Q: A tryptophan beside two aspartates marks this site on a transcription regulator from Paucilactobacillus suebicus. The binder is a nanobody, and both chains are numbered sequentially, without an antibody scheme.

Target: MNKYSKEITMADQYVNDIFDELSMFISQDGIQDDEKIWAANHVDDPQLKEIIAHLSTTDIKVMVQLAWDDSYHAKQLPSLTGVSQATVSRVLTKLEKYDVAYKYRDTKNNKEVLVRLTDKGRELAVVHTKLDQALLKQAQEVMQKYSRDDLAKFVSMLHDIRQIRAK

Starting binder: QVQLQESGGGSVQAGGSLRLSCVASGSTFSRMIFDWYRQAPGKQRELVAGIDRRGSAIYGDFVKGRFTISRDNAKNTVYLQMDSLKPEDTAVYYCAALYRDDSGQLYNYWGHGTQVTVSS

Backbone model:
């Protein structure tokens, strides 16, 4: 085995290691359960704890998007969240069922549907932004050992990986 | 750090009017969303009206048409004009505010409430 063949094999091993780590991250059980437990421990209201148990990651993504501004036209949410219009519609119906969000008409334009958080939705969004900040702090602590150049290369690699398509 | 103070509650005969005020402390008023909620004894708190930063309003189904929410950014005050009051409107009325800072952290503030009593 010559040195050139061994070097190619080592590069293949690093790519395999990267995809193994991504696969383990994606398939790791309990991550969603841990976040639900954390959020439930940060509210006192049993009704809010029950709602947290029923919200999927996609439900939370839409709910938190609604908190970034005071109201949204429902038609804006697919592009803002990266979730299809059909899925957004189903999520909004669910959020309304749990009294997390409310649909209404623009006072000037009765054809346009706007969406806003309820008081329960606002409290849940507050809890989830606290979770996001706690996770960001942990990520910053974990990443302290890497140089800025390392982190920039990592971001670039993740971007390139996202472009890989099976068609 | 933000404090909300309601005023303008009191007793009124059915068919009468009241105007509630909510004054917010601090410099973030113009970036806040405000709601009025109410809670009658033995009932769950319910949305009365909400107003966004642009002045667009929403109303609970039961009060739409009789009440008007407005805001005055120069006075750091939100108003709830309540007309054609009914005994069913008897409740403690709460002002609530939602503020998102530049980092995306959300803050939810509540006032202490003001009593509204409508006699028949």
């Amino acid at each position: 085995m010559n040195k050139y063949s061994k070097e190619i094999t080592m590069a293949d091993q690093y790519v395999n290691d990267i995809f193994d780590e991504l696969s383990m991250f994606i398939s790791q059980d309990g991550i969603q359960d841990d976040e639900k437990i954390w959020a439930a421990n940060h509210v006192d209201d049993p009704q809010l704890k029950e709602i947290i148990a029923h919200l999927s990651t996609t439900d939370i993504k839409v709910m938190v998007q609604l908190a970034w501004d005071d109201s949204y036209h429902a038609k804006q949410l697919p592009s803002l969240t990266g979730v299809s219009q059909a899925t957004v519609s189903r999520v909004l119906t669910k959020l309304e069922k749990y009294d997390v969000a409310y649909k209404y008409r623009d006072t000037k334009n009765n054809k346009e549907v706007l969406v806003r958080l309820t008081d329960k939705g606002r409290e849940l969004a507050v809890v989830h932004t606290k979770l996001d900040q706690a996770l960001l702090k942990q990520a910053q602590e974990v990443m302290q050992k890497y140089s800025r150049d390392d982190l920039a290369k990592f971001v670039s690699m993740l971007h390139d990986i996202r472009q890989i398509r099976a068609k | 750090q933000v404090q909300l103070q309601e005023s303008g509650g009191g007793s009124v005969q059915a068919g009468g009017s009241l105007r509630l005020s909510c004054v917010a402390s601090g410099s973030t008023f113009s970036r806040m969303i405000f709601d009025w909620y109410r809670q009658a004894p033995g009932k769950q708190r319910e949305l009365v009206a909400g107003i966004d930063r642009r002045g667009s309003a929403i109303y609970g189904d039961f009060v739409k048409g009789r009440f008007t929410i407005s805001r005055d950014n120069a006075k750091n005050t939100v108003y709830l004009q309540m007309d054609s009051l009914k005994p069913e409107d008897t409740a403690v009325y709460y002002c609530a505010a939602l503020y998102r800072d530049d980092s995306g952290q959300l803050y939810n503030y509540w006032g202490h409430g003001t009593q509204v009593t409508v006699s028949s």

How do they meet?

A: Every structure and outcome here is a computed view of the interface, and none is a laboratory measurement. Binder D35 forms salt bridges with target R116 and R122, and binder R53 and R54 with target D70. CDR3 lies against target W68 and the helix carrying A125, V126 and T129, while framework Y37 and W110 meet target D119. This is the first working design.

Q: Does binding rise after R53K and R54Y?

A: No, it is predicted to fall. Both CDR2 arginines pair with target D70, and the candidate cannot be placed reliably. Lysine keeps the charge but tyrosine drops it, so poorer pairing with that aspartate is plausible.

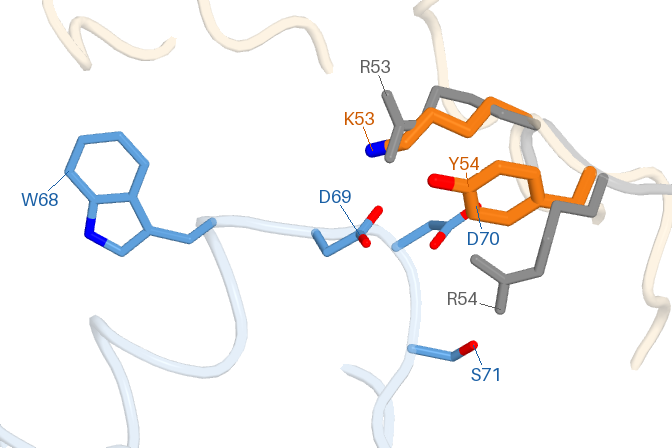
R53K and R54Y overlaid on the earlier pose near target D69 and D70, with old side chains gray, new ones orange and target residues blue. The close-ups each come from a single predicted structure, whose polar contacts are dashed; the discussion ignores those that don't recur across predictions.

Q: Do I33T and G104A affect binding?

A: They seem to: predicted binding weakens. I33 in CDR1 only grazes target D70, R116 and R122, and G104 in CDR3 grazes target W68 and T129. The candidate's position is uncertain, and such light contacts do not explain the loss.

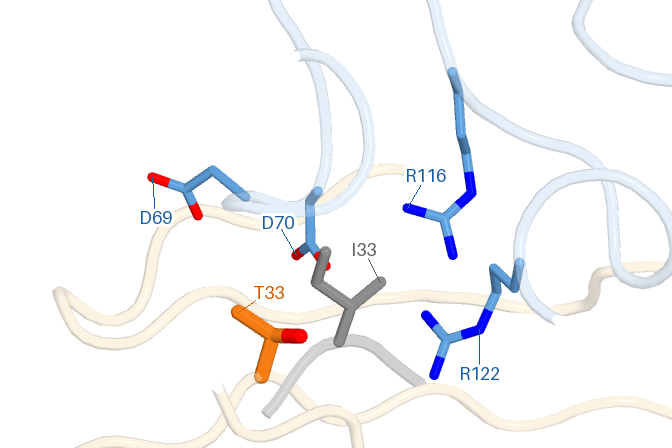
I33T beside target D70, R116 and R122.

Q: Do I58T and R100N impair binding?

A: Yes, modelled binding is impaired. I58 in CDR2 rests on target Y104 and R116, and R100 in CDR3 on target W68. No dependable pose emerges; the smaller, polar replacements may cover those broad side chains less well.

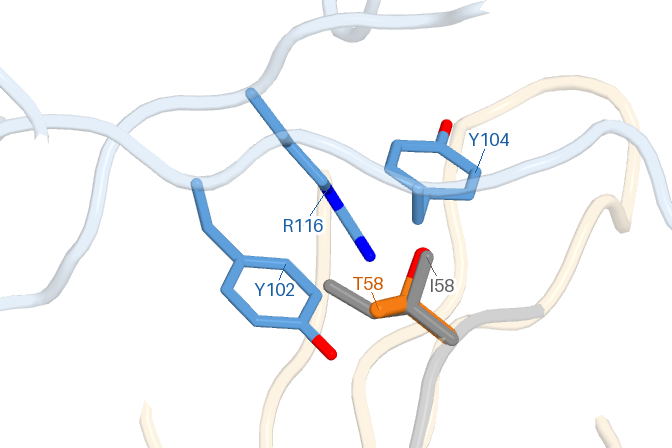
I58T overlaid on the earlier pose near target Y102, Y104 and R116.

Q: Would D52S with L98F make a stronger or a weaker candidate?

A: Stronger, by prediction, and it becomes the working design. In CDR2, D52 hardly touches target D70, whereas S52 hydrogen-bonds to it without bringing a like charge. In CDR3, F98 keeps leucine's contact with target R122 and also reaches A67. Either mutation could be responsible, and the gain comes despite binder R54 losing its salt bridge.

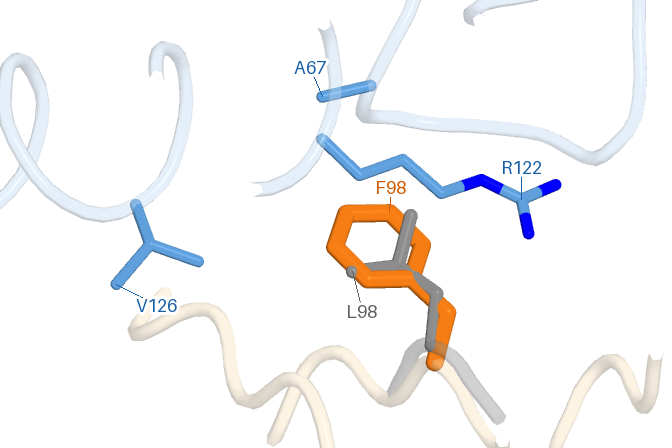
L98F beside target A67, R122 and V126.

Q: Imagine the working design with only S52R and I58P added. How would affinity compare?

A: Expected affinity is far lower, with no reliable pose. Arginine may be too large where S52 bonds to target D70, despite its complementary charge. Proline may distort the backbone where I58 meets target Y104 and R116.

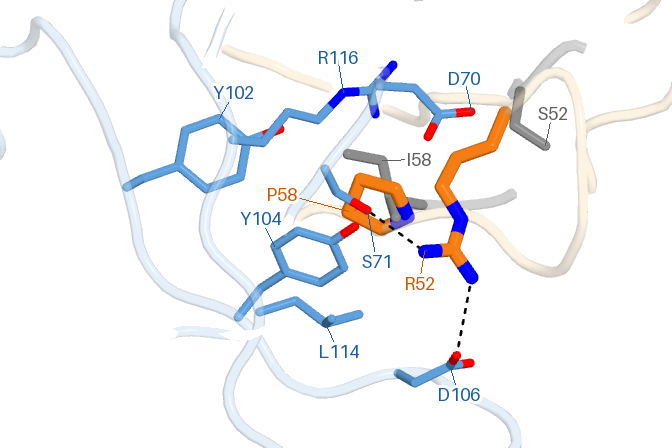
S52R and I58P near target D70, Y104 and R116.

Q: Do R100S, Q105F and Y107V weaken the interaction?

A: Yes, the predicted interaction weakens greatly. In CDR3, R100 lies on target W68, Q105 lies on target Q133, and Y107 brushes target V126. Lost cover over the tryptophan may contribute, but the candidate has no trustworthy placement to show it.

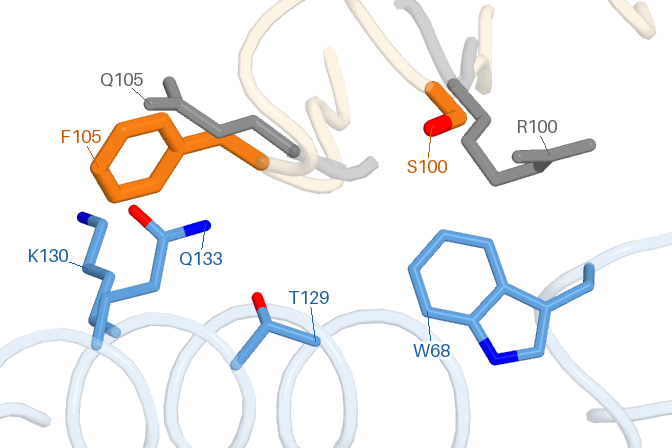
Q105F and R100S near target W68, T129 and Q133.

Q: Does binding rise after G50T and G104T?

A: No, computed binding falls sharply, leaving no clear pose. G50 in CDR2 skims target R116, and G104 skims target W68 and T129. Branched threonine may not suit the space or backbone shape that glycine allows.

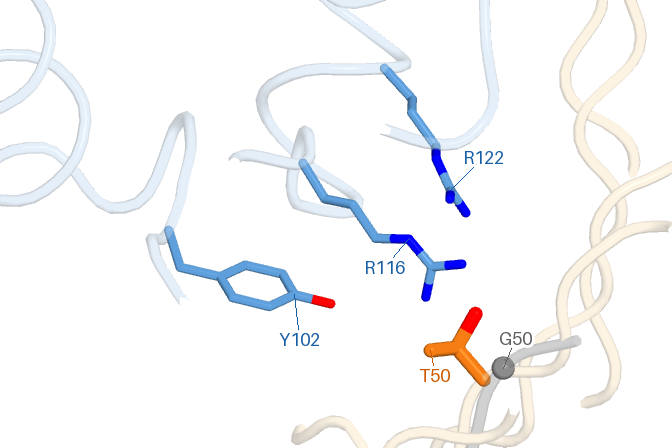
G50T beside target Y102, R116 and R122.

Q: Tell me whether R53N and F98Q affect binding.

A: They seem to: predicted binding is much weaker. R53 now bridges target D69 and D70, while F98 sits against target A67 and R122. The new pose is unresolved, but removing both a charge and a ring probably undermines those contacts.

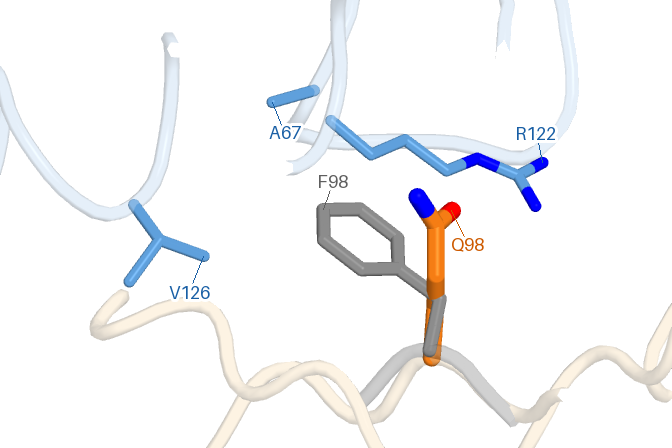
F98Q overlaid on the earlier pose near target A67 and R122.

Q: Do I33S and N108L impair binding?

A: No, they improve predicted binding, and both carry forward. In CDR3, N108 only brushes the target, whereas L108 settles against target R122 and E123, plausibly along their hydrocarbon stems. S33 touches target D70 more lightly than I33 does. Binder Y37 regains a hydrogen bond to the target D119 backbone, and binder R54 pairs with target D69, while binder R53 loses its bridge to target D70. The credit cannot be divided between the mutations.

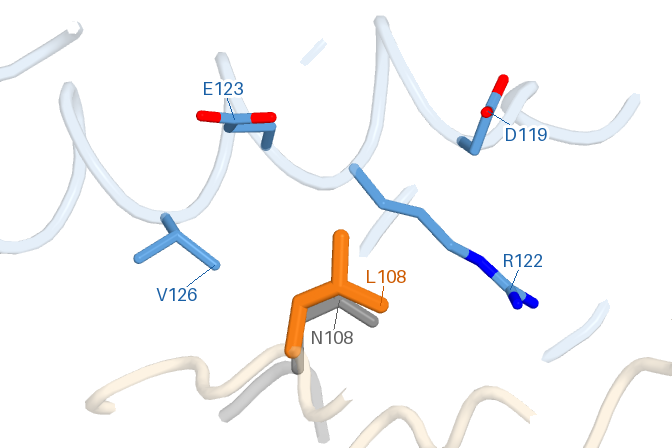
N108L beside target D119, R122, E123 and V126.

Q: Would G50H with F98H be stronger or weaker?

A: Much weaker, the prediction suggests, and without a settled pose. Histidine at 50 may crowd target R116, which glycine scarcely touches. At 98, its more polar ring may suit target A67 and R122 less than phenylalanine does.

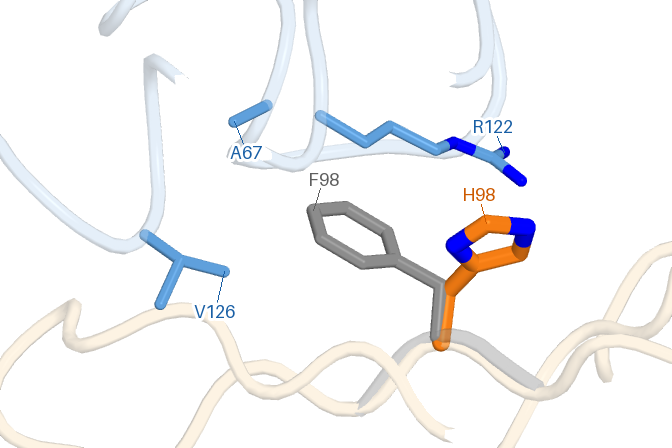
F98H overlaid on the earlier pose near target A67 and R122.

Q: Suppose only R53H and Y107V are added. How would affinity compare?

A: Predicted affinity is far lower. Histidine, shorter and mostly neutral, gives up the bridge to target D69 and merely grazes D70. V107 loses tyrosine's light touch on target V126. Contacts also shift elsewhere: binder R100 gains a hydrogen bond to the target A67 backbone, but binder F98 leaves that alanine and binder Y37 loses its hydrogen bond.

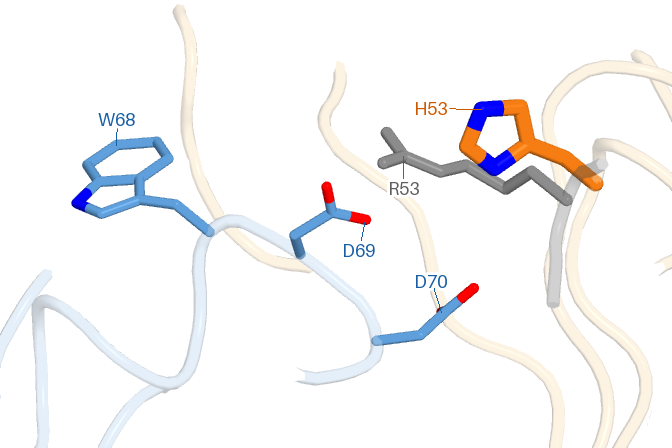
R53H beside target W68, D69 and D70.

Q: Do R54K, S56D and Q105G weaken the interaction?

A: No, the modelled interaction tightens, and all three join the working design. In CDR2, K54 loses arginine's bridge to target D69, and position 56 has no lasting contact before or after. G105 keeps only a trace of glutamine's contact with target Q133. These contacts do not explain the gain.

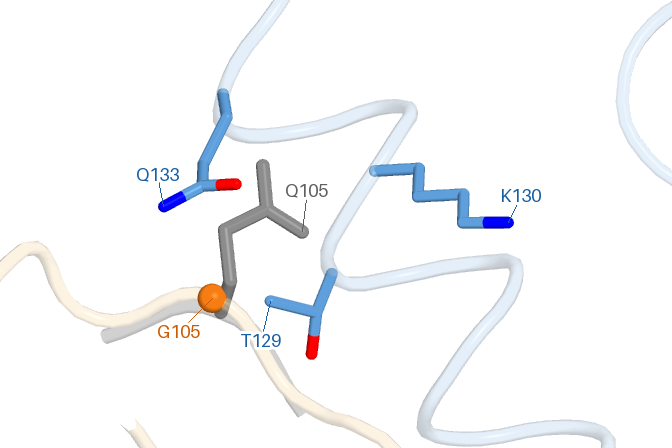
Q105G beside target T129, K130 and Q133.

Q: Does binding rise after G105A and Y107E?

A: No, it is expected to fall. Position 105 still brushes target Q133 and position 107 target V126, adding faint contacts with target W68 and K130 respectively. Binder S33 loses the hydrogen bond it makes to target D70 in the working design, so the cost may be indirect.

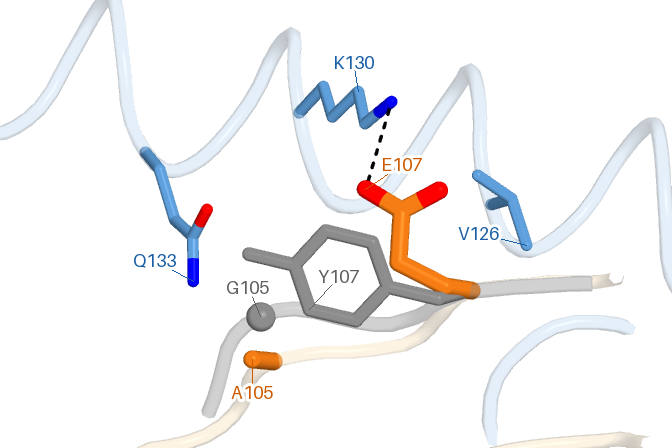
G105A and Y107E near target V126, K130 and Q133.

Q: Do F98L, S103T and G105Y change binding?

A: Apparently so: computed binding weakens greatly. Beforehand, F98 contacts target A67 and R122, while the S103 backbone bonds to target Q133 with G105 alongside. The candidate cannot be placed confidently; less reach at 98 or extra bulk in CDR3 could be the cause.

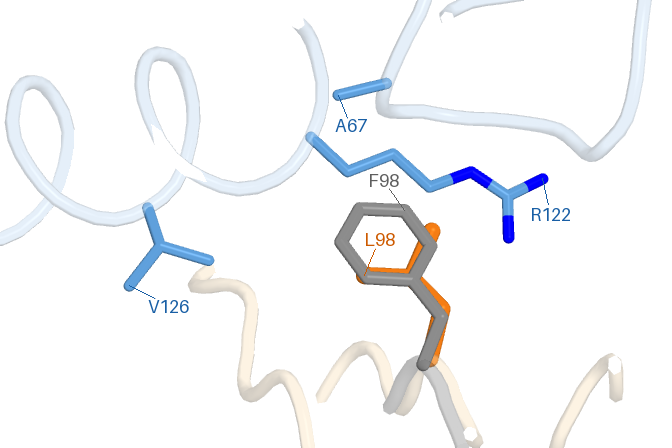
F98L beside target A67, R122 and V126.

Q: Do D35S and S52N impair binding?

A: Yes, predicted binding is severely impaired, with no dependable pose. Serine cannot replace the charge that D35 in CDR1 offers target R116 and R122. That is a likely cause, though asparagine may also fit worse than S52 against target D70.

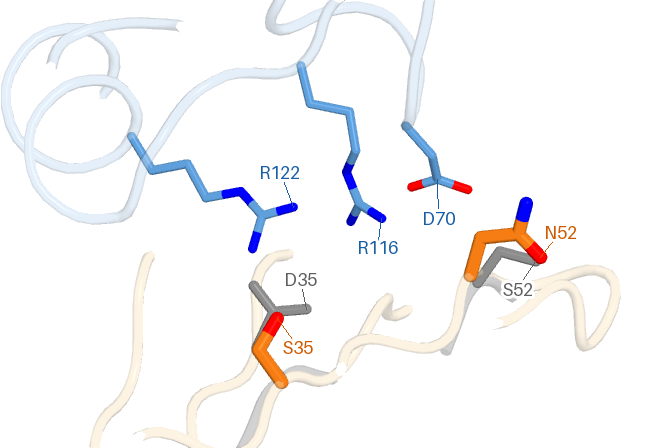
D35S and S52N near target D70, R116 and R122.

Q: Would F98L with G105F be a stronger or a weaker candidate?

A: Far weaker, as modelled. L98 keeps target R122 but loses A67. F105 lies on target T129 and Q133, and binder R100 and L106 gain contacts, yet the binder S103 backbone loses its bond to target Q133. Both F98L candidates also put a ring at 105, so neither position can take the blame alone.

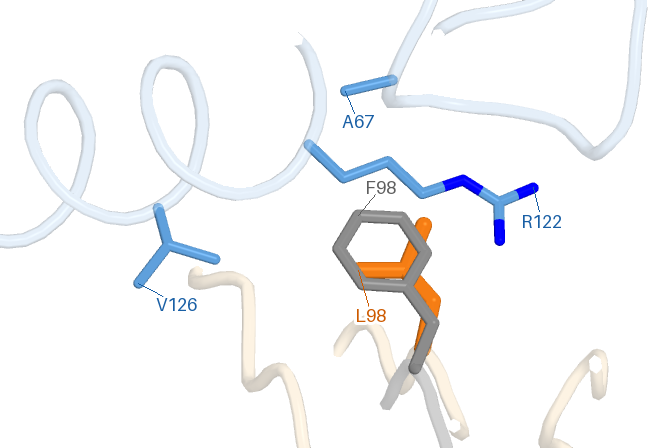
F98L with target A67, R122 and V126.

Q: Imagine a version differing only by S103T and L106W. How would affinity compare?

A: Predicted affinity is lower. L106 in CDR3 rests on target A125, V126 and T129. Tryptophan spreads over target V64, A67, W68 and A125 and adds hydrogen bonds, but T103 loses the backbone bond to target Q133. The broader contact seemingly does not repay what is displaced.

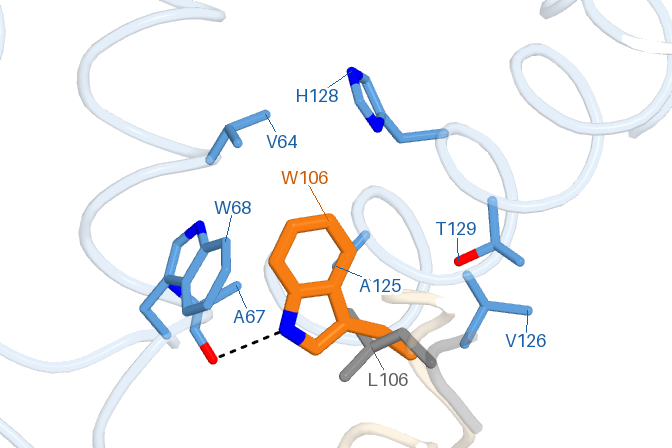
L106W among target V64, A67, W68, A125 and T129.

Q: Do S33Y and S52G weaken the interaction?

A: Yes, the computed interaction is much weaker. Y33 leans on target D69 and D70 without serine's hydrogen bond, and G52 hardly reaches target D70, where S52 sits closely. This suggests that small hydroxyl side chains suit that aspartate.

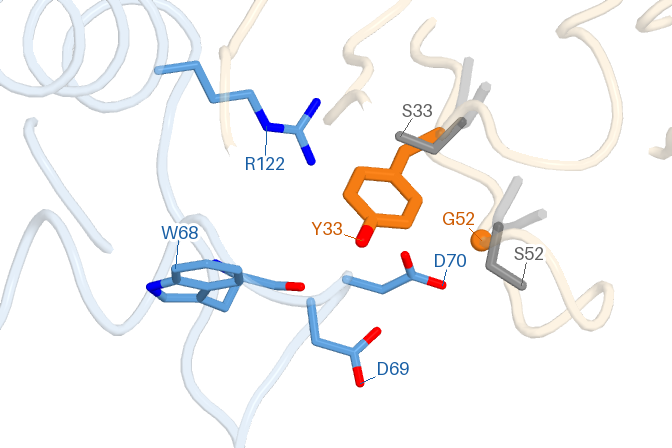
S33Y and S52G near target D69, D70 and R122.

Q: Which design is best overall?

A: The one carrying I33S, D52S, R54K, S56D, L98F, Q105G and N108L. It is predicted to bind far better than the start, with a confidently modelled interface.

Its sequence: QVQLQESGGGSVQAGGSLRLSCVASGSTFSRMSFDWYRQAPGKQRELVAGISRKGDAIYGDFVKGRFTISRDNAKNTVYLQMDSLKPEDTAVYYCAAFYRDDSGGLYLYWGHGTQVTVSS

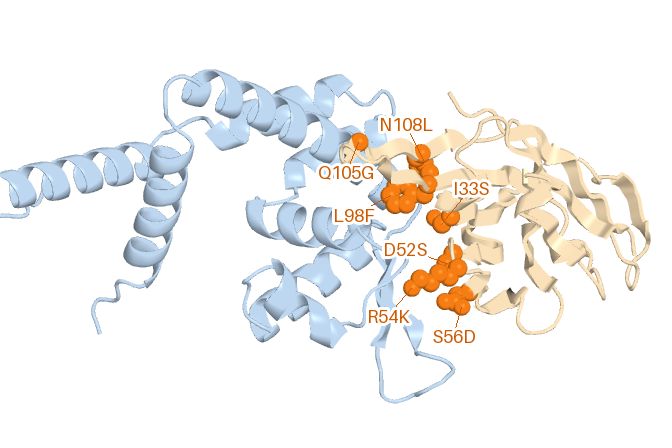
The final complex, with the target pale blue, the binder pale orange and side chains that differ from the start as orange spheres.

Q: What does this target want from a binder?

A: The predictions favor matched charges: binder D35 against target R116 and R122, binder R53 against target D69, and framework R45 against target D119, supported by binder Y37 and W110. Beside target D70, they favor small serines at binder positions 33 and 52.

For packing, they favor binder I58 on target Y104 and R116, a phenyl ring at 98 on target A67 and R122, and binder R100 on target W68. Leucines at 106 and 108 follow the target helix from R122 to T129, and the binder S103 backbone bonds to target Q133.

Because mutations come in groups, each individual preference is an inference. The predictions disfavor candidates that remove the charge at binder 35 or 53, make 58 or 98 polar, enlarge the serines at 33 and 52, or add bulk to the glycines at 50, 104 and 105.